Fitting a nanobody to a bacterial CpXC domain-containing protein

Covering an oily surface that has charged residues along its edges is an awkward chemical problem. A binder must shield the hydrocarbon from water without stranding polar groups that lose their water too. That is the problem at this site on a bacterial CpXC domain-containing protein, and the binder here is a nanobody.

Target sequence: MINLAVILSNQTKKEVSVSIHENRTVNCPKCQHEQNITIWSSINAALNPDGRNKLFEGAINHFKCDKCQYESLIPVPLLYHDPDRKIAVHYFPPESMKKTEFLNQFDIYGKFIVANEVDFDVPEHLMDVHIVFNMNELVNYIIFREMLLEFHQQKQSKTDPGLN

Starting nanobody: QVQLQESGGGVVGPGGSLRLACAFSGRTSNLLDMAWFRQTPGEERDFVAAIEWSDGSTSYGDFVEGRFTITRDNAKNTVNLQMNFLKPEDTADYYCAAIFEIRAFLILVYWGQGTQVTVSS

The two are predicted to dock like this:
């Protein structure tokens, strides 16, 4: 079951990719303190910029007990999507690689298998998503892609002065 | 391609009942869930109820507390939300959603235009 919480601009009828998160009440495994946590399955950085900020602060899917300060990663898949920059990267817990059900989602080149009759207008960068198995890899890939965009924009401005 | 049309909103007194309906048309391939969400001004949409398309299993937001029931009518391609024992806190715009899995772990959501439910004290 997907518990959808999406920050949408008004009158949006279709979202290709959305921020997905749910609230869950859990008990700290160390001290049994009860607290609410938010578990994210996807972040759309354009629709929910706060999700990106939380990711970069290390707060996404990170449990920290309010009482005893016990900390752990919550090992769930996470899609990060920035439609404006055309960045899509998907974190999977490394334990996923041991499961046949997970491996069956991909072809031999490491790309997701899609249905033959996809009737949806889906941007190419979401169909050809970058996959990582470490949350630090997720953040570093985002930073790298953002720095590449800035670099090439500055390089284009310096090398094509007559095209403006 | 996918079209959603909500109906059944209105004004009722506390303790009253309403039945919302969502008629949908278009392809059902890759359809995971039909769901209801609600929204008050200035807040995010809250999950109300969902029904899995494949097996009919249902789930509800915590605030529902057994008062709402989601059902599907395959003959009419509709999903209904029966809301009983309504409280003023249930006042919101209610949205139908169709949730598709485009590929593993990629979700597409279609939203209806919403229907207003007002529970007046």

Numbering runs sequentially along each chain, not by an antibody scheme. Initially, the binder's CDR3 loop lies against target residues including F112, F120, V122 and L126, while its framework meets the target's N-terminal end. All structures and outcomes here are computed, not measured, with each mutation's effect inferred from a predicted complex. Each candidate mutates the best binder so far, the incumbent, and is compared with it.

1. Q: Is the L32K, I102F variant predicted to bind the target more tightly than the incumbent? A: No, predicted binding is essentially unchanged, so neither mutation is kept. In CDR3, F102 keeps isoleucine's contacts with target F120, V122 and M127 and adds V118. In CDR1, K32 rests against target I2, which leucine only grazed. But the pose shifts, and contacts with target L4, Q105 and V129 are lost, perhaps cancelling the gains.

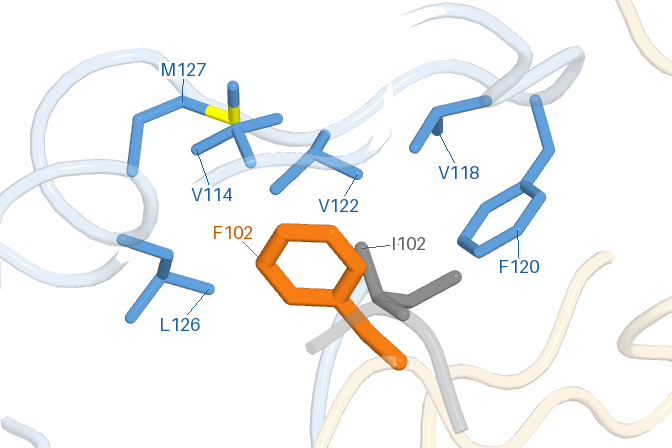
I102F beside target V118, F120, V122 and M127, with the old side chain gray, the new one orange and target residues blue. Throughout, dashed lines are the polar contacts of just the one model drawn; a bond that most other predictions lack is treated as absent in the text.

2. Q: Would F100I, F105D, L106F and L108Y strengthen the binder's grip? A: No, the predicted grip weakens. The candidate has no reliable pose, so only the old CDR3 contacts can guide us. Binder F105 sat against target H90, F92 and F112, where aspartate could be costly to bury. The other mutations reshape contacts with target F120 and L126, so the blame cannot be assigned.

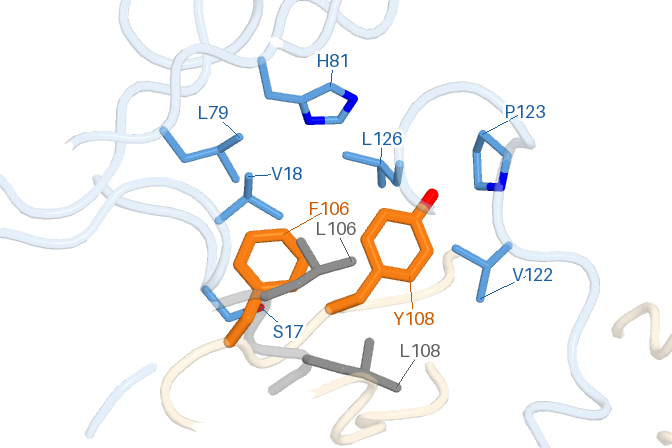
L106F and L108Y near target S17, L79, V122 and L126.

3. Q: Do R103M and F105Y disrupt association with the target? A: Yes, association is predicted to suffer, and the binder's placement becomes uncertain. Binder R103 lay along target F112, V114 and V129 and hydrogen-bonded to the backbone of L126. Methionine keeps a greasy chain but cannot donate a side-chain hydrogen bond, while tyrosine adds a hydroxyl to a ring that sat among target aromatics. Either could hurt.

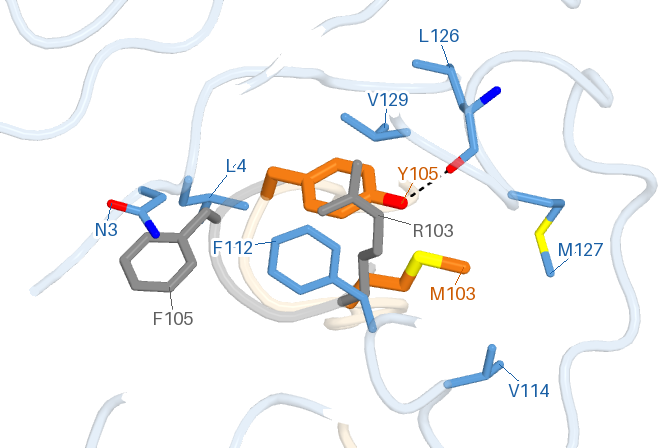
F105Y and R103M, with target L4, F112, V114 and L126.

4. Q: Does the binder bind better with L32V, F100L, I102F and L106V? A: Yes, better in the prediction, and this becomes the incumbent. Binder F102 again adds target V118, L100 holds on to target F120, V106 keeps target L126 but leaves S17, and V32 makes no steady contact. The pose shifts: binder V2 and N30 join in around target F120, and binder R27 gains a backbone hydrogen bond to target D119. Fuller burial of F120 may explain the gain, though candidate 1 shows that I102F does not guarantee one.

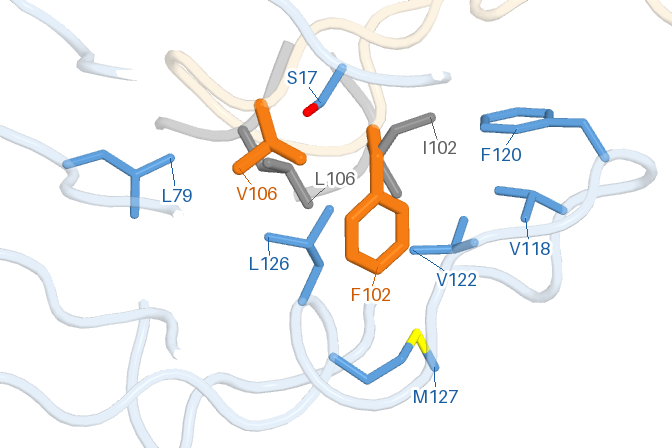
I102F and L106V among target L79, V118, F120, V122 and L126.

5. Q: Is the D33K, L100Y, F102I, R103Y variant expected to bind more tightly than the incumbent? A: No, predicted binding is much weaker, with no trustworthy pose. The binder gives up the ring that reached target V118 and the arginine that bonded to target L126. It also reverses a CDR1 charge beside target L4 and puts a larger residue by F120. Any of these could contribute.

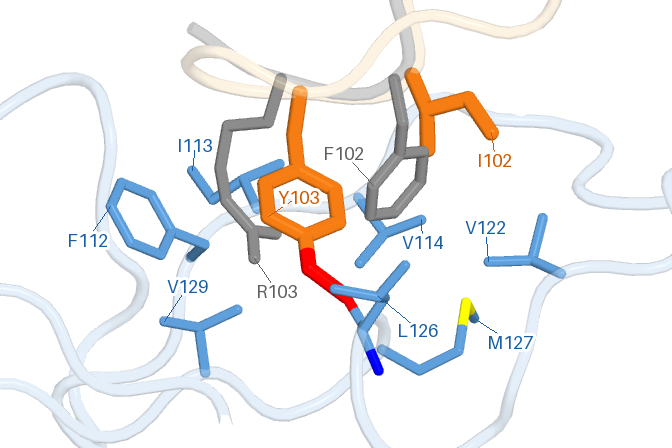
R103Y and F102I near target F112, V122, L126 and M127.

6. Q: Would N30F and R103K tighten the hold on the target? A: No, the modelled hold is far weaker, and no clear pose emerges. Lysine keeps the charge of binder R103 but lacks the flat guanidinium group, which may suit both target F112 and the L126 backbone. In CDR1, N30 already touched target F120, so a ring there might crowd it.

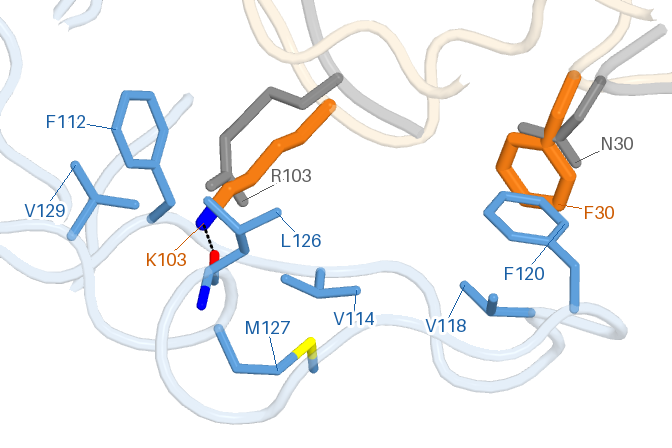
R103K and N30F with target F112, F120 and L126.

7. Q: Do N30L and L108Y disrupt the complex? A: Yes, severely, in a prediction that cannot place the binder with confidence. Binder L108 nestled among target V16, S17, F120, V122 and P123, a space that may not accept tyrosine. This is also another setback involving a hydrophobic replacement for binder N30, though neither mutation is tested alone.

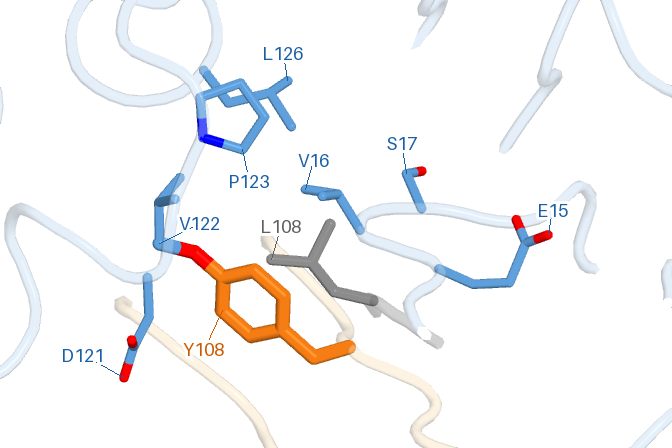
L108Y beside target V16, S17, V122 and P123.

8. Q: Does the binder do better with E101D and F102Y? A: No, predicted binding is worse, and the pose is unresolved. Binder E101 only brushed target F120, whereas F102 sat against V118, F120, V122 and M127. Those side chains offer a hydroxyl little to bond with, which makes tyrosine a plausible culprit, although the shorter acid could also alter the loop.

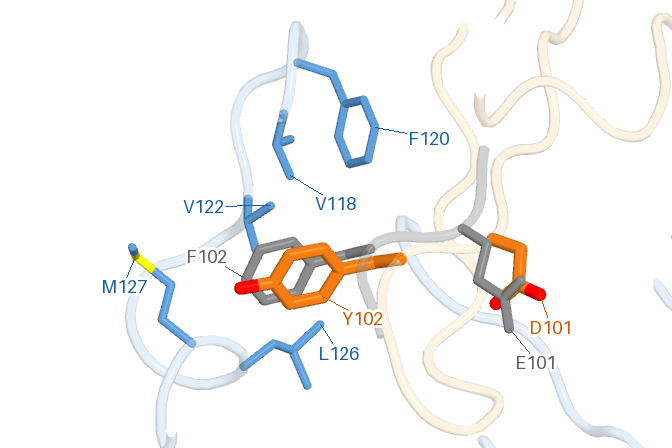
F102Y and E101D near target V118, F120, V122 and M127.

9. Q: Is the D33R, V109F variant predicted to bind more tightly? A: No, it is expected to bind far more weakly, and its pose is unreliable. Binder V109 paired backbone to backbone with target V16. Valine favors such extended strands, and a bulky ring might disturb the pairing. Arginine, meanwhile, puts a long cation where binder D33 touched the nonpolar target L4.

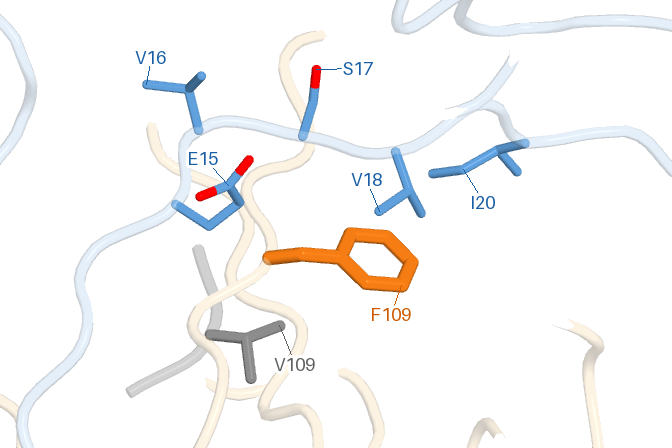
V109F alongside target E15, V16, S17 and V18.

10. Q: Would F102W and Y110F strengthen the grip? A: No, the computed grip weakens sharply, leaving no dependable pose. Tryptophan may be too large for the patch around target V118 and M127. Binder Y110 touched target F120 and hydrogen-bonded to the backbone of D121, and phenylalanine lacks the hydroxyl that probably made that bond.

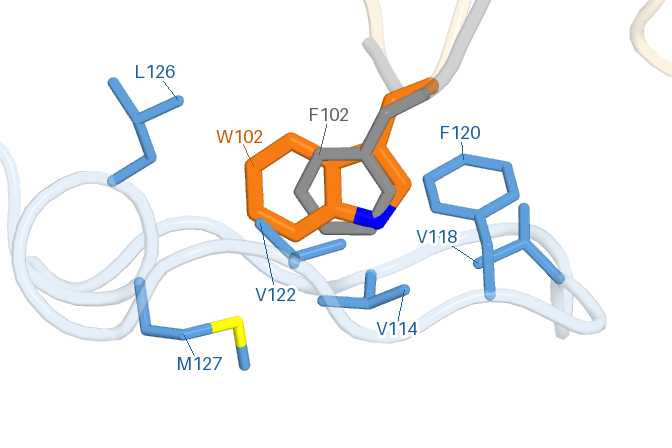
F102W against target V118, F120, V122 and M127.

11. Q: Do I107F and L108M disrupt association? A: Yes, predicted association is weaker, and the docking is in doubt. Binder I107 touched target I2, V18 and I20 and paired with the backbone of V18, while its neighbor L108 faced target F120 and V122. Both replacements are hydrophobic, which suggests that shape matters along this strand as well as greasiness.

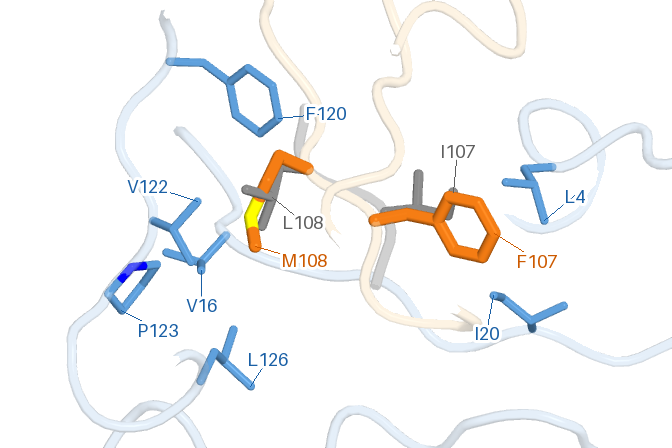
L108M and I107F with target V16, I20, F120 and V122.

12. Q: Does the binder bind better with L100F and F102I? A: No, worse by prediction. Both mutations restore starting residues. Binder F100 still meets target F120, but I102 keeps only F120 and V122, losing V118 and M127. The pose shifts, costing binder V2 its contact with target F120 and binder R27 its backbone bond to target D119. This supports L100 and F102 as a pair without separating their contributions.

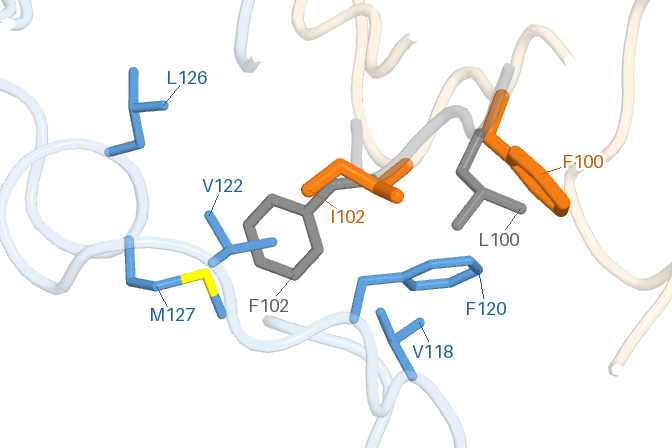
F102I and L100F beside target V118, F120, V122 and M127.

13. Q: Is the E52L, L108E variant expected to bind more tightly than the incumbent? A: No, predicted binding is far weaker, with no convincing pose. Glutamate brings a charge to the mostly nonpolar spot that binder L108 filled between target V16, F120 and P123, probably at a steep cost in lost hydration. The effect of leucine in CDR2, where binder E52 touched target M1, cannot be separated out.

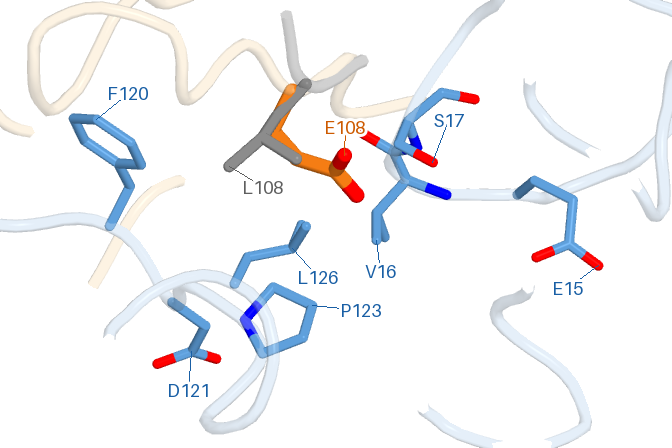
L108E laid onto the earlier design's pose, near target V16, F120, D121 and P123.

14. Q: Would N30E, D33Y, F102L and F105K strengthen the hold? A: No, the predicted hold weakens, and the binder's position is unclear. Charges arrive where binder N30 met target F120 and where binder F105 met target S41, P77 and H90. Leucine may cover less of the target than F102 did, and tyrosine adds bulk beside target L4. No single cause stands out.

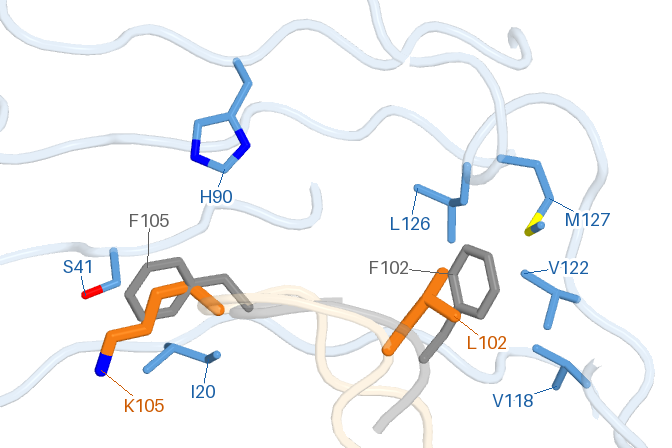
F102L and F105K with target S41, H90, V118 and M127.

15. Q: Do A35I and F102E disrupt the association? A: Yes, the predicted disruption is large, and no credible pose remains. Glutamate replaces the ring that covered target V118, F120, V122 and M127, a poor setting for a carboxylate. Binder A35, in CDR1, had no lasting target contact, so the contacts cannot tell us what isoleucine does there.

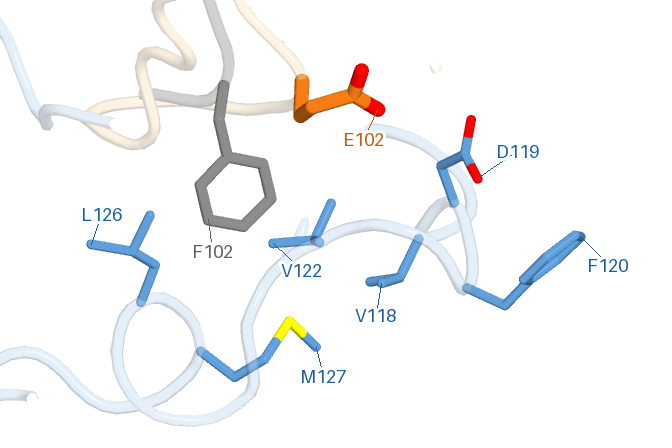
F102E among target V118, F120, V122 and M127.

16. Q: Does the binder bind better with I99L and V106L? A: Yes, predicted binding is better, and both CDR3 mutations enter the incumbent. Restored to leucine, binder position 106 keeps target L126 and reaches L79 too. Binder L99 only skims target L4, which isoleucine touched more fully, and binder R27 gains a hydrogen bond to the backbone of target E117. Leucine's longer reach at 106 may help in this pose, though valine was part of an earlier gain.

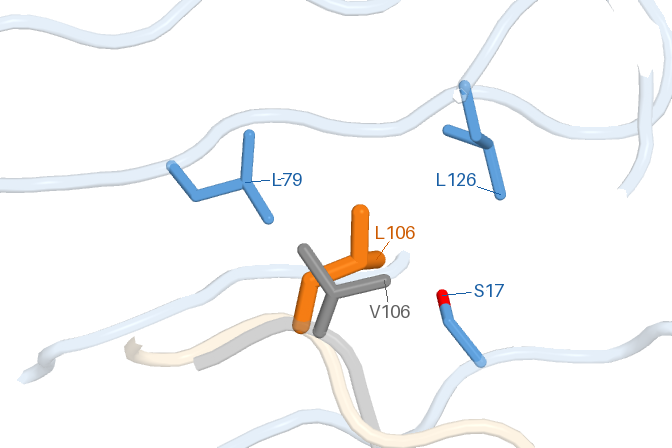
V106L near target S17, L79 and L126.

17. Q: Is the D33V, E52R variant predicted to bind more tightly than the incumbent? A: Yes, it is modelled as binding more tightly, and both mutations are kept. Binder V33 meets target L4 with hydrocarbon in place of a carboxylate. Binder R52 lies against target M1 and L4, whereas glutamate by now only grazed M1 and I2. In the framework, R45 gains target T12 and W111 bonds to the backbone of target E15. Better nonpolar cover of L4 is a plausible reason, with credit shared by the pair.

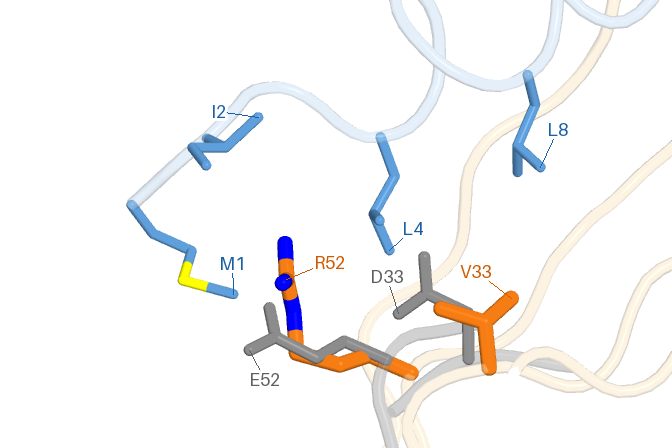
E52R and D33V beside target M1, I2, L4 and L8.

Candidate 17 is the best design overall, differing from the start by L32V, D33V, E52R, I99L, F100L and I102F. It is predicted to bind far better than the starting nanobody, though its modelled interface is only moderately confident.

Final nanobody: QVQLQESGGGVVGPGGSLRLACAFSGRTSNLVVMAWFRQTPGEERDFVAAIRWSDGSTSYGDFVEGRFTITRDNAKNTVNLQMNFLKPEDTADYYCAALLEFRAFLILVYWGQGTQVTVSS

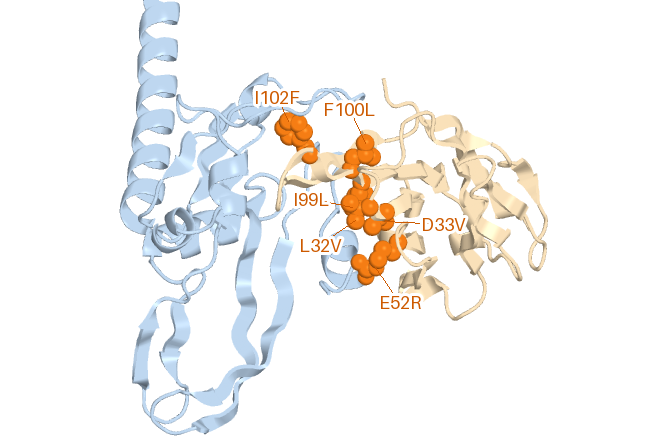
The whole final complex, with the target pale blue, the binder pale orange and side chains that differ from the start as orange spheres.

So what does this target want? The mutations all came in groups, so single-position preferences are inferences. The predictions favor close nonpolar cover of target F120 and its neighbors, supplied by binder L100, F102 and L108, with L106 against target L79 and L126 and the F105 ring near target I20 and P77. They favor branched aliphatic residues at binder 107 and 109, whose backbones pair with target V18 and V16. Binder R103 and Y110 each combine a nonpolar contact with hydrogen bonding to the target backbone, as R27 does around target E117 and D119. At target L4, the favored pairing is a small hydrophobe at binder 33 with a long arginine at 52.

The predictions argue against charge at binder 102, 105 or 108, a larger ring at 102, aromatics at 107 to 109, long cations at 33, and replacing N30, R103 or Y110. What they favor is hydrophobic side chains sized to fit, with the hydrogen bonds to the target's backbone left intact.